Q: The target is a ParB-like nuclease from Sphingomonadaceae: MSTRNERRQRKKQLGRRVLDHPVTKRMKRNLREGGKAATEVFRLEGETPERHLYFDVYSMKKWAEAHGQLVVSTLCWERVNRMRSNGAIDEDRLANHTTKQQMEPIIIGIDAAGPGEDQILDGSHRFFAYAMAASAAGMEGAPLPLPAYALEPAEWRQFLIPRFIAKAMRFDETDDDMSADVADGFRA

The starting minibinder is: MEFPEKYVQYIDENGELRHRWEPMSEEERRRRMALARRVKRREYGEDGDEVLLEWLRAFAEFRQ

Computed backbone of the complex, before any changes:
Amino acid sequence: MSTRNERRQRKKQLGRRVLDHPVTKRMKRNLREGGKAATEVFRLEGETPERHLYFDVYSMKKWAEAHGQLVVSTLCWERVNRMRSNGAIDEDRLANHTTKQQMEPIIIGIDAAGPGEDQILDGSHRFFAYAMAASAAGMEGAPLPLPAYALEPAEWRQFLIPRFIAKAMRFDETDDDMSADVADGFRA
Amino acid sequence: MEFPEKYVQYIDENGELRHRWEPMSEEERRRRMALARRVKRREYGEDGDEVLLEWLRAFAEFRQ
């Protein structure tokens, strides 16, 4: 039994909790410095919506470039085949077309999909593009080198977006793991 | 640049992982190239064909 005034106070306090949070402040700074591209979010789907994980990809990429250990791992063709079967060649993700780019390292989160289950946290389209070029060269199945930053749980957890912030910014209402509208959630 | 063969892995009679190069039909080569070009164009825009060519050169060197 809350009064009307008490409900208004709680709503106001929740809004402050979101706006004052270090993750929100970081992502607002990202937006000011790098525009919409710097507000990229990856949603890793869990068994239920309450178990989804949301990653601040821009900050994670900058951290990995500055502090991460670049490794050359082996391309996993089982992952490529899962992406092919799931329609991972999806319709609308375009590369930046103002510059030519060699393959940038992808980011792998160790145990991010569960114990012993690693997950690509950044660069899924680059990974698939690399694999398809290899397939065209007749090298499907071959143990090709794959440059990557492999982040331990303690490293990638720092880029998680708390669920209450993700919900307030409506990240859970998009059908993809990136949204151009994410930037509008952080403008204020 | 052409790639007339494909890498194929198999388990031999001793249970060991082996590989060989097998011929690839012209139809299969075209299908794989078309997919690779489509994916590269999505990733790199109008420069995708040139990027694909650069990567194919790298794979040719790796195969040596």
């Amino acid at each position: 039994m809350s009064t009307r005034n008490e409900r208004r106070q709680r709503k106001k306090q929740l809004g402050r909790r979101v706006l004052d949070h270090p993750v929100t402040k970081r992502m607002k700074r990202n937006l000011r410095e790098g525009g919409k591209a710097a507000t990229e979010v990856f949603r890793l789907e869990g068994e239920t919506p309450e178990r989804h994980l949301y990653f601040d990809v821009y900050s994670m990429k900058k951290w990995a470039e500055a502090h991460g250990q670049l490794v050359v791992s082996t391309l996993c063709w089982e992952r490529v085949n899962r992406m092919r079967s799931n329609g991972a060649i999806d319709e609308d993700r375009l590369a930046n077309h103002t510059t030519k780019q060699q393959m940038e390292p992808i980011i792998i989160g160790i145990d991010a999909a569960g114990p012993g289950e690693d997950q690509i946290l950044d660069g899924s389209h680059r990974f698939f593009a690399y694999a398809m070029a290899a397939s065209a060269a007749g090298m499907e199945g071959a143990p090709l080198p794959l440059p990557a930053y492999a982040l331990e749980p303690a490293e990638w957890r720092q880029f998680l977006i708390p669920r209450f912030i993700a919900k307030a910014m409506r990240f859970d209402e998009t059908d993809d793991d990136m949204s151009a509208d994410v930037a509008d959630g952080f403008r204020a | 640049m052409e790639f007339p063969e494909k890498y194929v892995q198999y388990i031999d009679e001793n249970g060991e992982l082996r590989h060989r190069w097998e011929p690839m039909s012209e139809e299969e080569r075209r299908r794989r190239m078309a997919l690779a070009r489509r994916v590269k164009r999505r990733e790199y825009g109008e420069d995708g064909d040139e990027v694909l060519l650069e990567w194919l050169r790298a794979f040719a060197e790796f195969r040596q």

A: Every structure and binding outcome here comes from computation rather than experiment.

Q: The first step is E43D, in the binder's first helix. What does Glu43 touch?

A: The starting design has no reliable pose, so its contacts are unknown. The shorter acid ranks worse and is dropped. It has no reliable pose either, leaving the result unexplained.

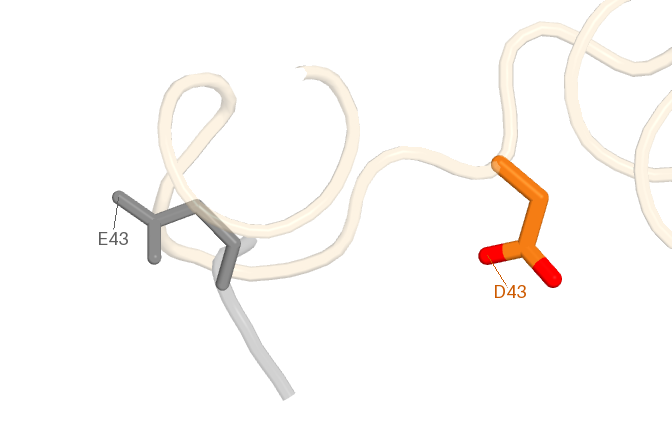
E43D, with the old side chain gray and the new one orange; target residues, blue in these close-ups, are too distant to appear. In every panel, a dashed line is a polar contact in that particular model; a bond that most other predictions lack is treated as absent in the text.

Q: What about K40R, in the same helix?

A: Lys40 likewise has no known partners. The change is predicted to diminish binding, and the start remains the running best. Arginine keeps the positive charge, and the placement stays uncertain.

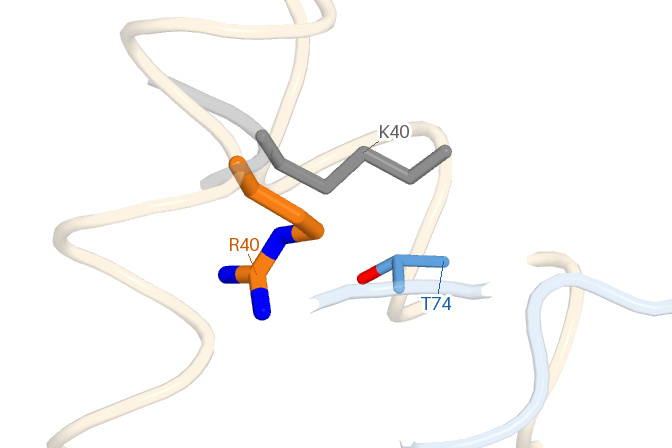
K40R, shown with the target's Thr74.

Q: And K40F, replacing that lysine with an aromatic ring?

A: It ranks far better and becomes the running best. The binder now has a credible pose, with Phe40 against the target's Ala129 and Ala133. These small helical residues probably leave a nonpolar surface that suits a ring better than charged lysine or arginine.

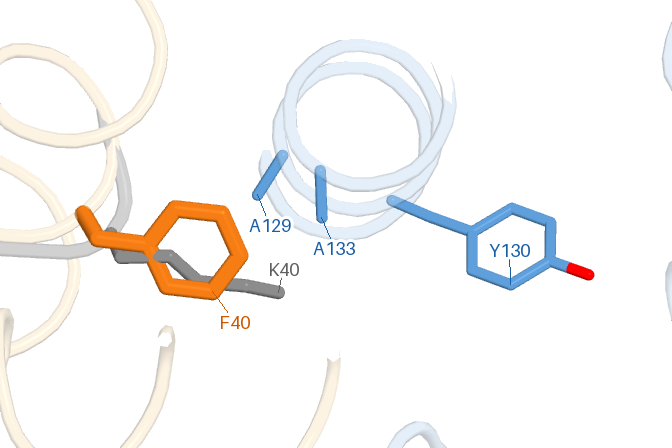
K40F beside target residues Ala129, Tyr130 and Ala133.

Q: With Phe40 carried forward, what does R38S do? Arg38 grazes the target's Ile89 and Asp90.

A: Expect a much weaker binder. Ser38 has no lasting contact. Binder Leu56 and Phe62 gain packing, but Tyr7 loses the target's Met139, and Arg42 its hydrogen bond to the target's Ala88. Arginine's reach and charge may help position the helix, so it stays.

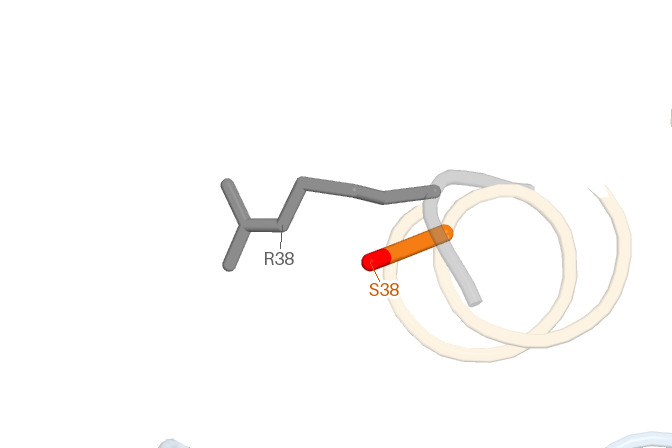
R38S, with no target residue near enough to draw.

Q: Next come E5L and F59L together. Strand residue Glu5 brushes the target's Ala137 and Gly138. Phe59, in the second helix, lies against the target's Tyr130, Ala133, Ala134, Ala137, Met139 and Leu144.

A: The pair ranks far worse and is discarded. No dependable pose remains. Leucine may underfill that hydrophobic pocket, but either change could be responsible.

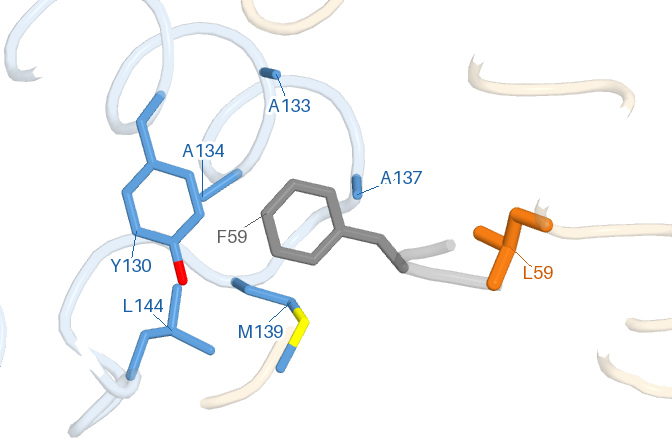
F59L overlaid on the earlier pose, among target residues including Tyr130, Met139 and Leu144.

Q: Suppose F59L comes with F3Y instead? Loop residue Phe3 rests on the target's Ala137.

A: This is predicted to diminish binding sharply, so neither is kept. The binder sits differently: Tyr3 has no stable partner, while Leu59 loses the target's Ala133 and Ala137 and picks up Pro145. Again, the blame cannot be divided.

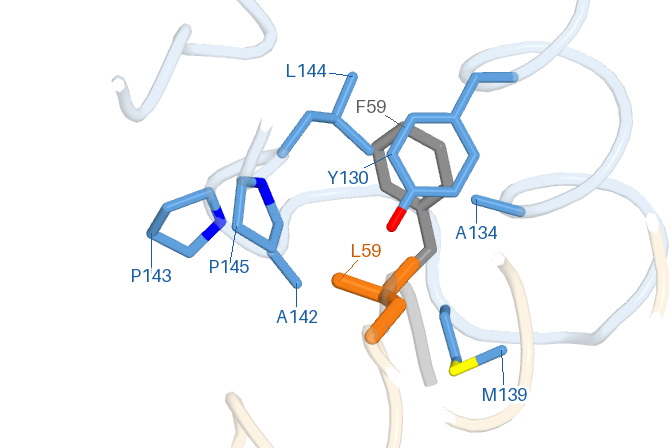
F59L with target residues including Tyr130, Ala134, Met139 and Pro145.

Q: What about F59Y alone, adding a hydroxyl to the ring in that pocket?

A: It ranks far below the running best, and the pose becomes uncertain. The nonpolar pocket may lack room or a hydrogen-bonding partner for the hydroxyl. Phe59 stays.

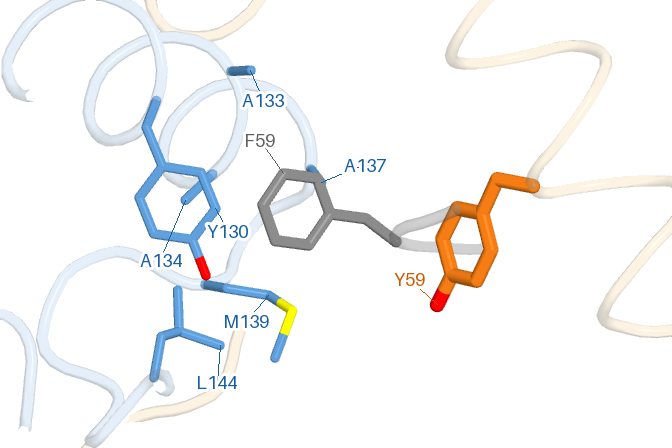
F59Y overlaid on the earlier pose, near the target's Tyr130, Ala134 and Met139.

Q: L56V shortens a second-helix residue that lightly touches the target's Ala133, Ala136 and Ala137. Does it matter?

A: Predicted binding is about the same, so Leu56 stays. Val56 meets the target's Ala137. Elsewhere, binder Arg63 loses a hydrogen bond, and the target's Arg93 gains a salt bridge with Glu43 but also like-charged Arg42 as a neighbor. Either aliphatic side chain seems adequate here.

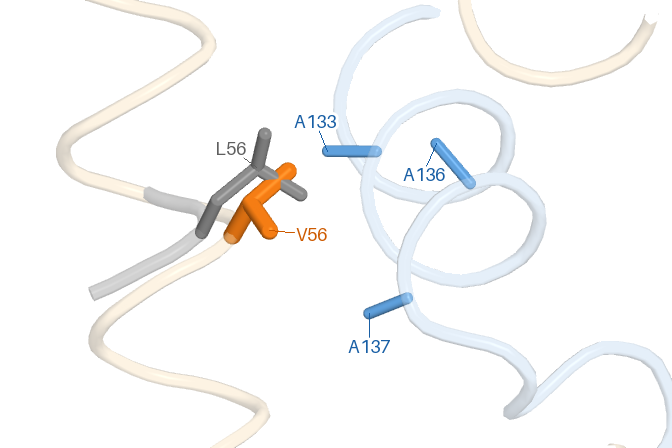
L56V facing the target's Ala133, Ala136 and Ala137.

Q: And E43L? Glu43 leans on the target's His125.

A: The ranking hardly moves, and the change is not adopted. Leu43 keeps that contact and adds the target's Ala95 and Thr98. Binder Trp21 reaches the target's Met139, while Arg42 shifts its hydrogen bond from the target's Ala88 to Asp90. Extra packing evidently need not bring a gain.

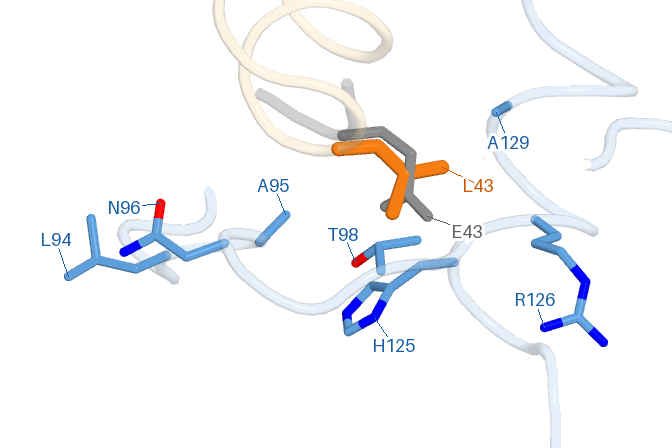
E43L amid target residues including Ala95, Thr98 and His125.

Q: How does F59I fare in the pocket between the target's Tyr130 and Leu144?

A: The model expects a far weaker binder, so it is set aside. In an altered pose, Ile59 retains the target's Tyr130, Met139 and Leu144 but loses the alanines. A smaller, branched side chain probably cannot span the pocket as a flat ring does.

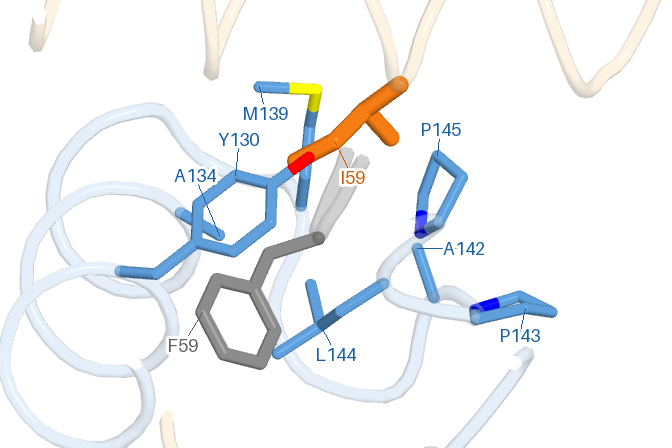
F59I near target residues including Tyr130, Met139 and Leu144.

Q: Y7I changes the binder's first strand. Tyr7 makes a backbone-to-backbone hydrogen bond with the target's Gly138 and covers Met139, Gly141 and Ala142 in that loop.

A: It ranks far worse, and Tyr7 stays. Ile7 instead contacts the target's Glu140, through packing and a backbone hydrogen bond. Binder Leu35 and Arg42 also lose contacts around the target's Ala88 and Ile89. The broad ring may keep the strand aligned with the loop.

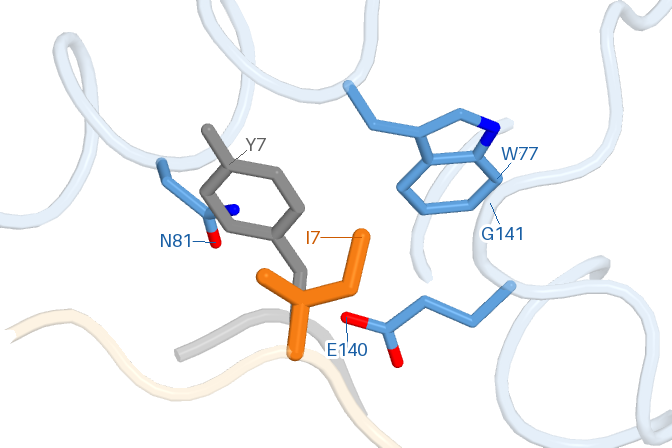
Y7I with the target's Trp77, Asn81, Glu140 and Gly141.

Q: What happens with F3H plus F59M, replacing the rings on the target's Ala137 and in the adjoining pocket?

A: Together they are predicted to diminish binding greatly and are dropped. No trustworthy pose emerges. Flexible methionine may be a poor substitute for a rigid ring, though His3 could also contribute.

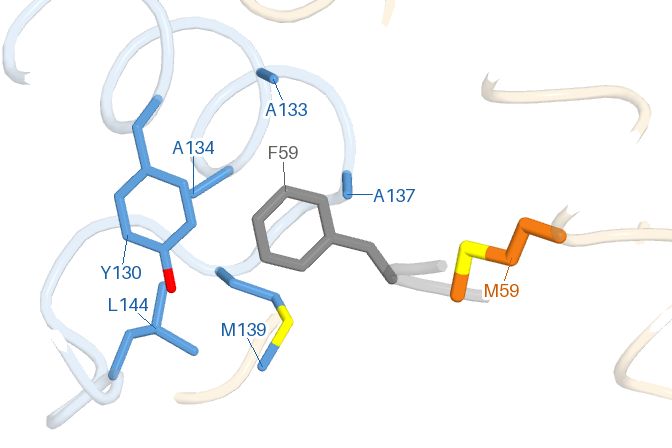
F59M overlaid on the earlier pose, near the target's Tyr130, Ala134 and Leu144.

Q: Now V39I with E43D. Val39 sits against the target's Phe128, Ala129 and Met132, and Glu43 against His125.

A: The combination is predicted to boost binding and becomes the running best. Ile39 keeps the target's Phe128 and Ala129 but not Met132. Asp43 forms a salt bridge with the target's Arg93 and a backbone hydrogen bond to His97, and binder Phe62 gains the target's Pro145. Charge pairing or a snugger fit could explain it, but neither change is isolated here. E43D ranked worse before Phe40 was present, so its value may depend on context.

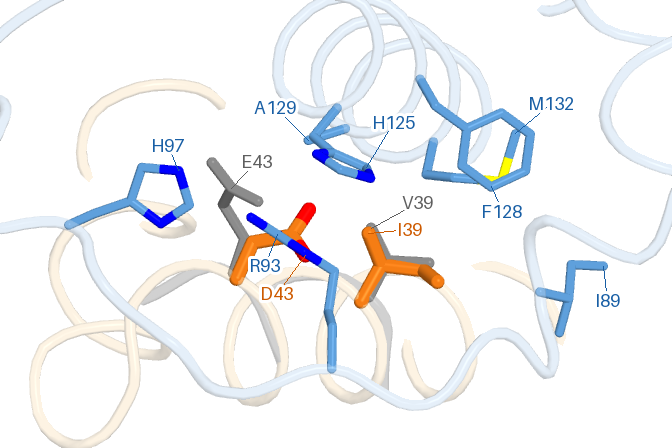
V39I and E43D with target residues including Arg93, His97, Phe128 and Ala129.

Q: On that design, what about Y7H and E54Q? Tyr7 lines the target's loop from Gly138 to Pro143, and second-helix Glu54 skims the target's Lys100 and Gln101.

A: They rank far worse and are not retained. The binder can no longer be placed reliably. A smaller, more polar ring may cover the loop poorly, but removing the charge near the lysine might matter too.

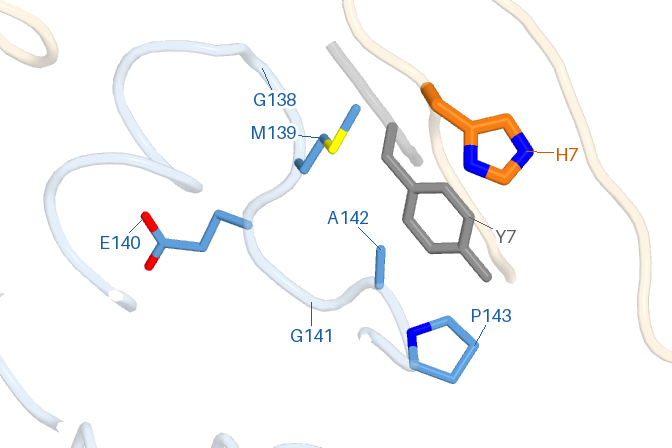
Y7H overlaid on the earlier pose, along target residues Gly138 to Pro143.

Q: And R42H? Arg42 hydrogen-bonds to the target's backbone at Ala88 and Glu91, and lies against Arg93 despite their shared charge.

A: A weaker binder is expected, so Arg42 stays. His42 only rests on the target's Leu94. The lost hydrogen bonds apparently outweigh any relief from repulsion.

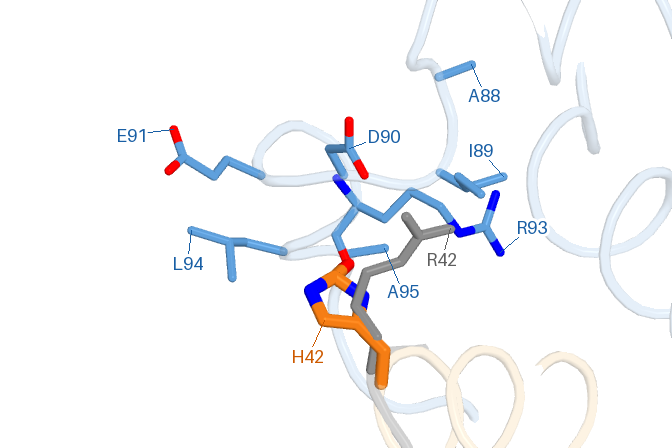
R42H beside target residues Ala88 to Ala95.

Q: L56D puts an acid where Leu56 now contacts the target's Ala133. What follows?

A: It ranks worse and is left out. Asp56 just grazes the target's Ala137. Binder Lys6 gains a contact, but Phe3 and Trp55 lose packing against the target's alanines. Since valine was tolerated, charge on this nonpolar surface is the likelier problem.

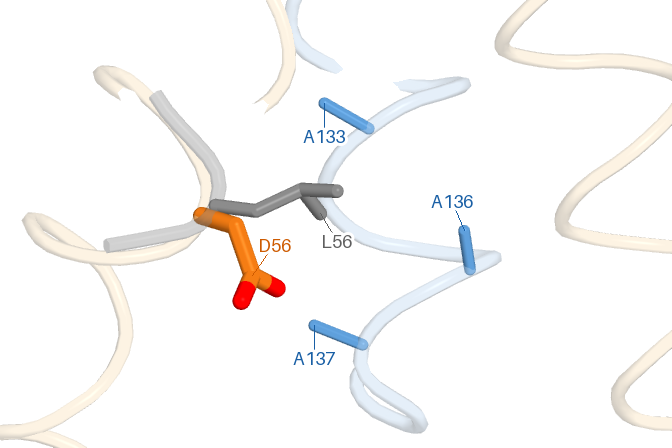
L56D near the target's Ala133, Ala136 and Ala137.

Q: What about R32I with G45F? First-helix Arg32 hydrogen-bonds to the backbone of the target's Ser135 and touches Ala136. Loop residue Gly45 just reaches the target's Ala95.

A: This is predicted to diminish binding heavily, and both are dropped. Without a dependable pose, the cause is unclear. Isoleucine cannot make arginine's hydrogen bond, and phenylalanine may strain a loop suited to glycine.

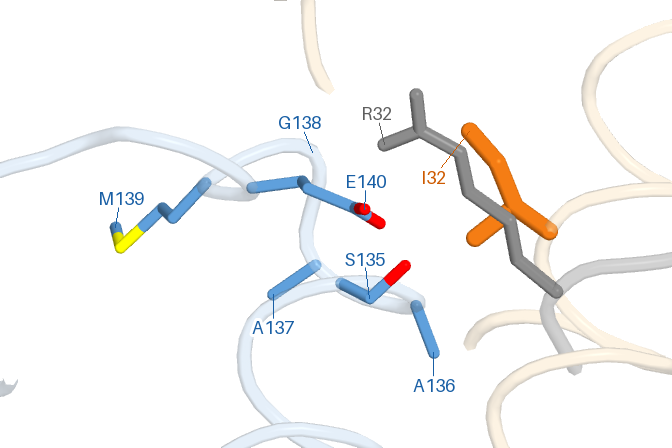
R32I overlaid on the earlier pose, beside target residues Ser135 to Glu140.

Q: Which design is best overall?

A: The one carrying V39I, K40F and E43D, which ranks far better than the start and has a well-defined predicted interface: MEFPEKYVQYIDENGELRHRWEPMSEEERRRRMALARRIFRRDYGEDGDEVLLEWLRAFAEFRQ

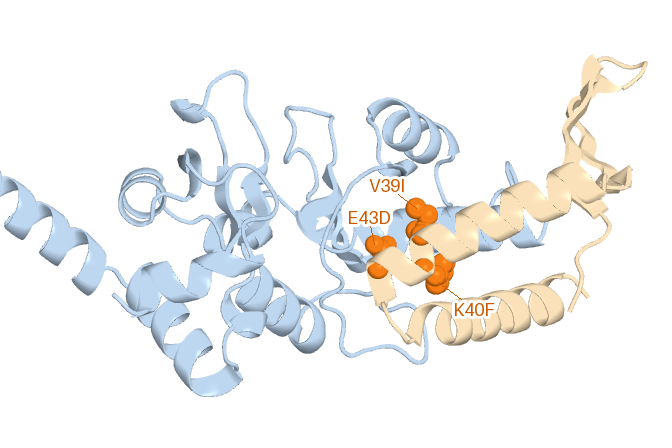
The final complex, with the target pale blue, the binder pale orange and the changed side chains as orange spheres.

Q: What does this target want from a binder?

A: The predictions favor nonpolar cover for its alanine-rich helix. Binder Phe40 lies over Ala129 and Ala133, and Phe59 fills the pocket framed by Tyr130, Met139 and Leu144. Binder Ile39, Leu52, Trp55 and Phe62 extend that surface, while position 56 accepts leucine or valine. Tyr7 is favored along the target's loop from Gly138 to Pro143.

At the polar edge, the predictions favor long arginines at binder positions 38 and 42, reaching the target's Asp90 and nearby backbone. Asp43, paired with the target's Arg93, is favored in company with Ile39.

They argue against positive charge at binder position 40, an acid at 56, tyrosine or isoleucine at 59, and shorter replacements for Tyr7, Arg38 or Arg42.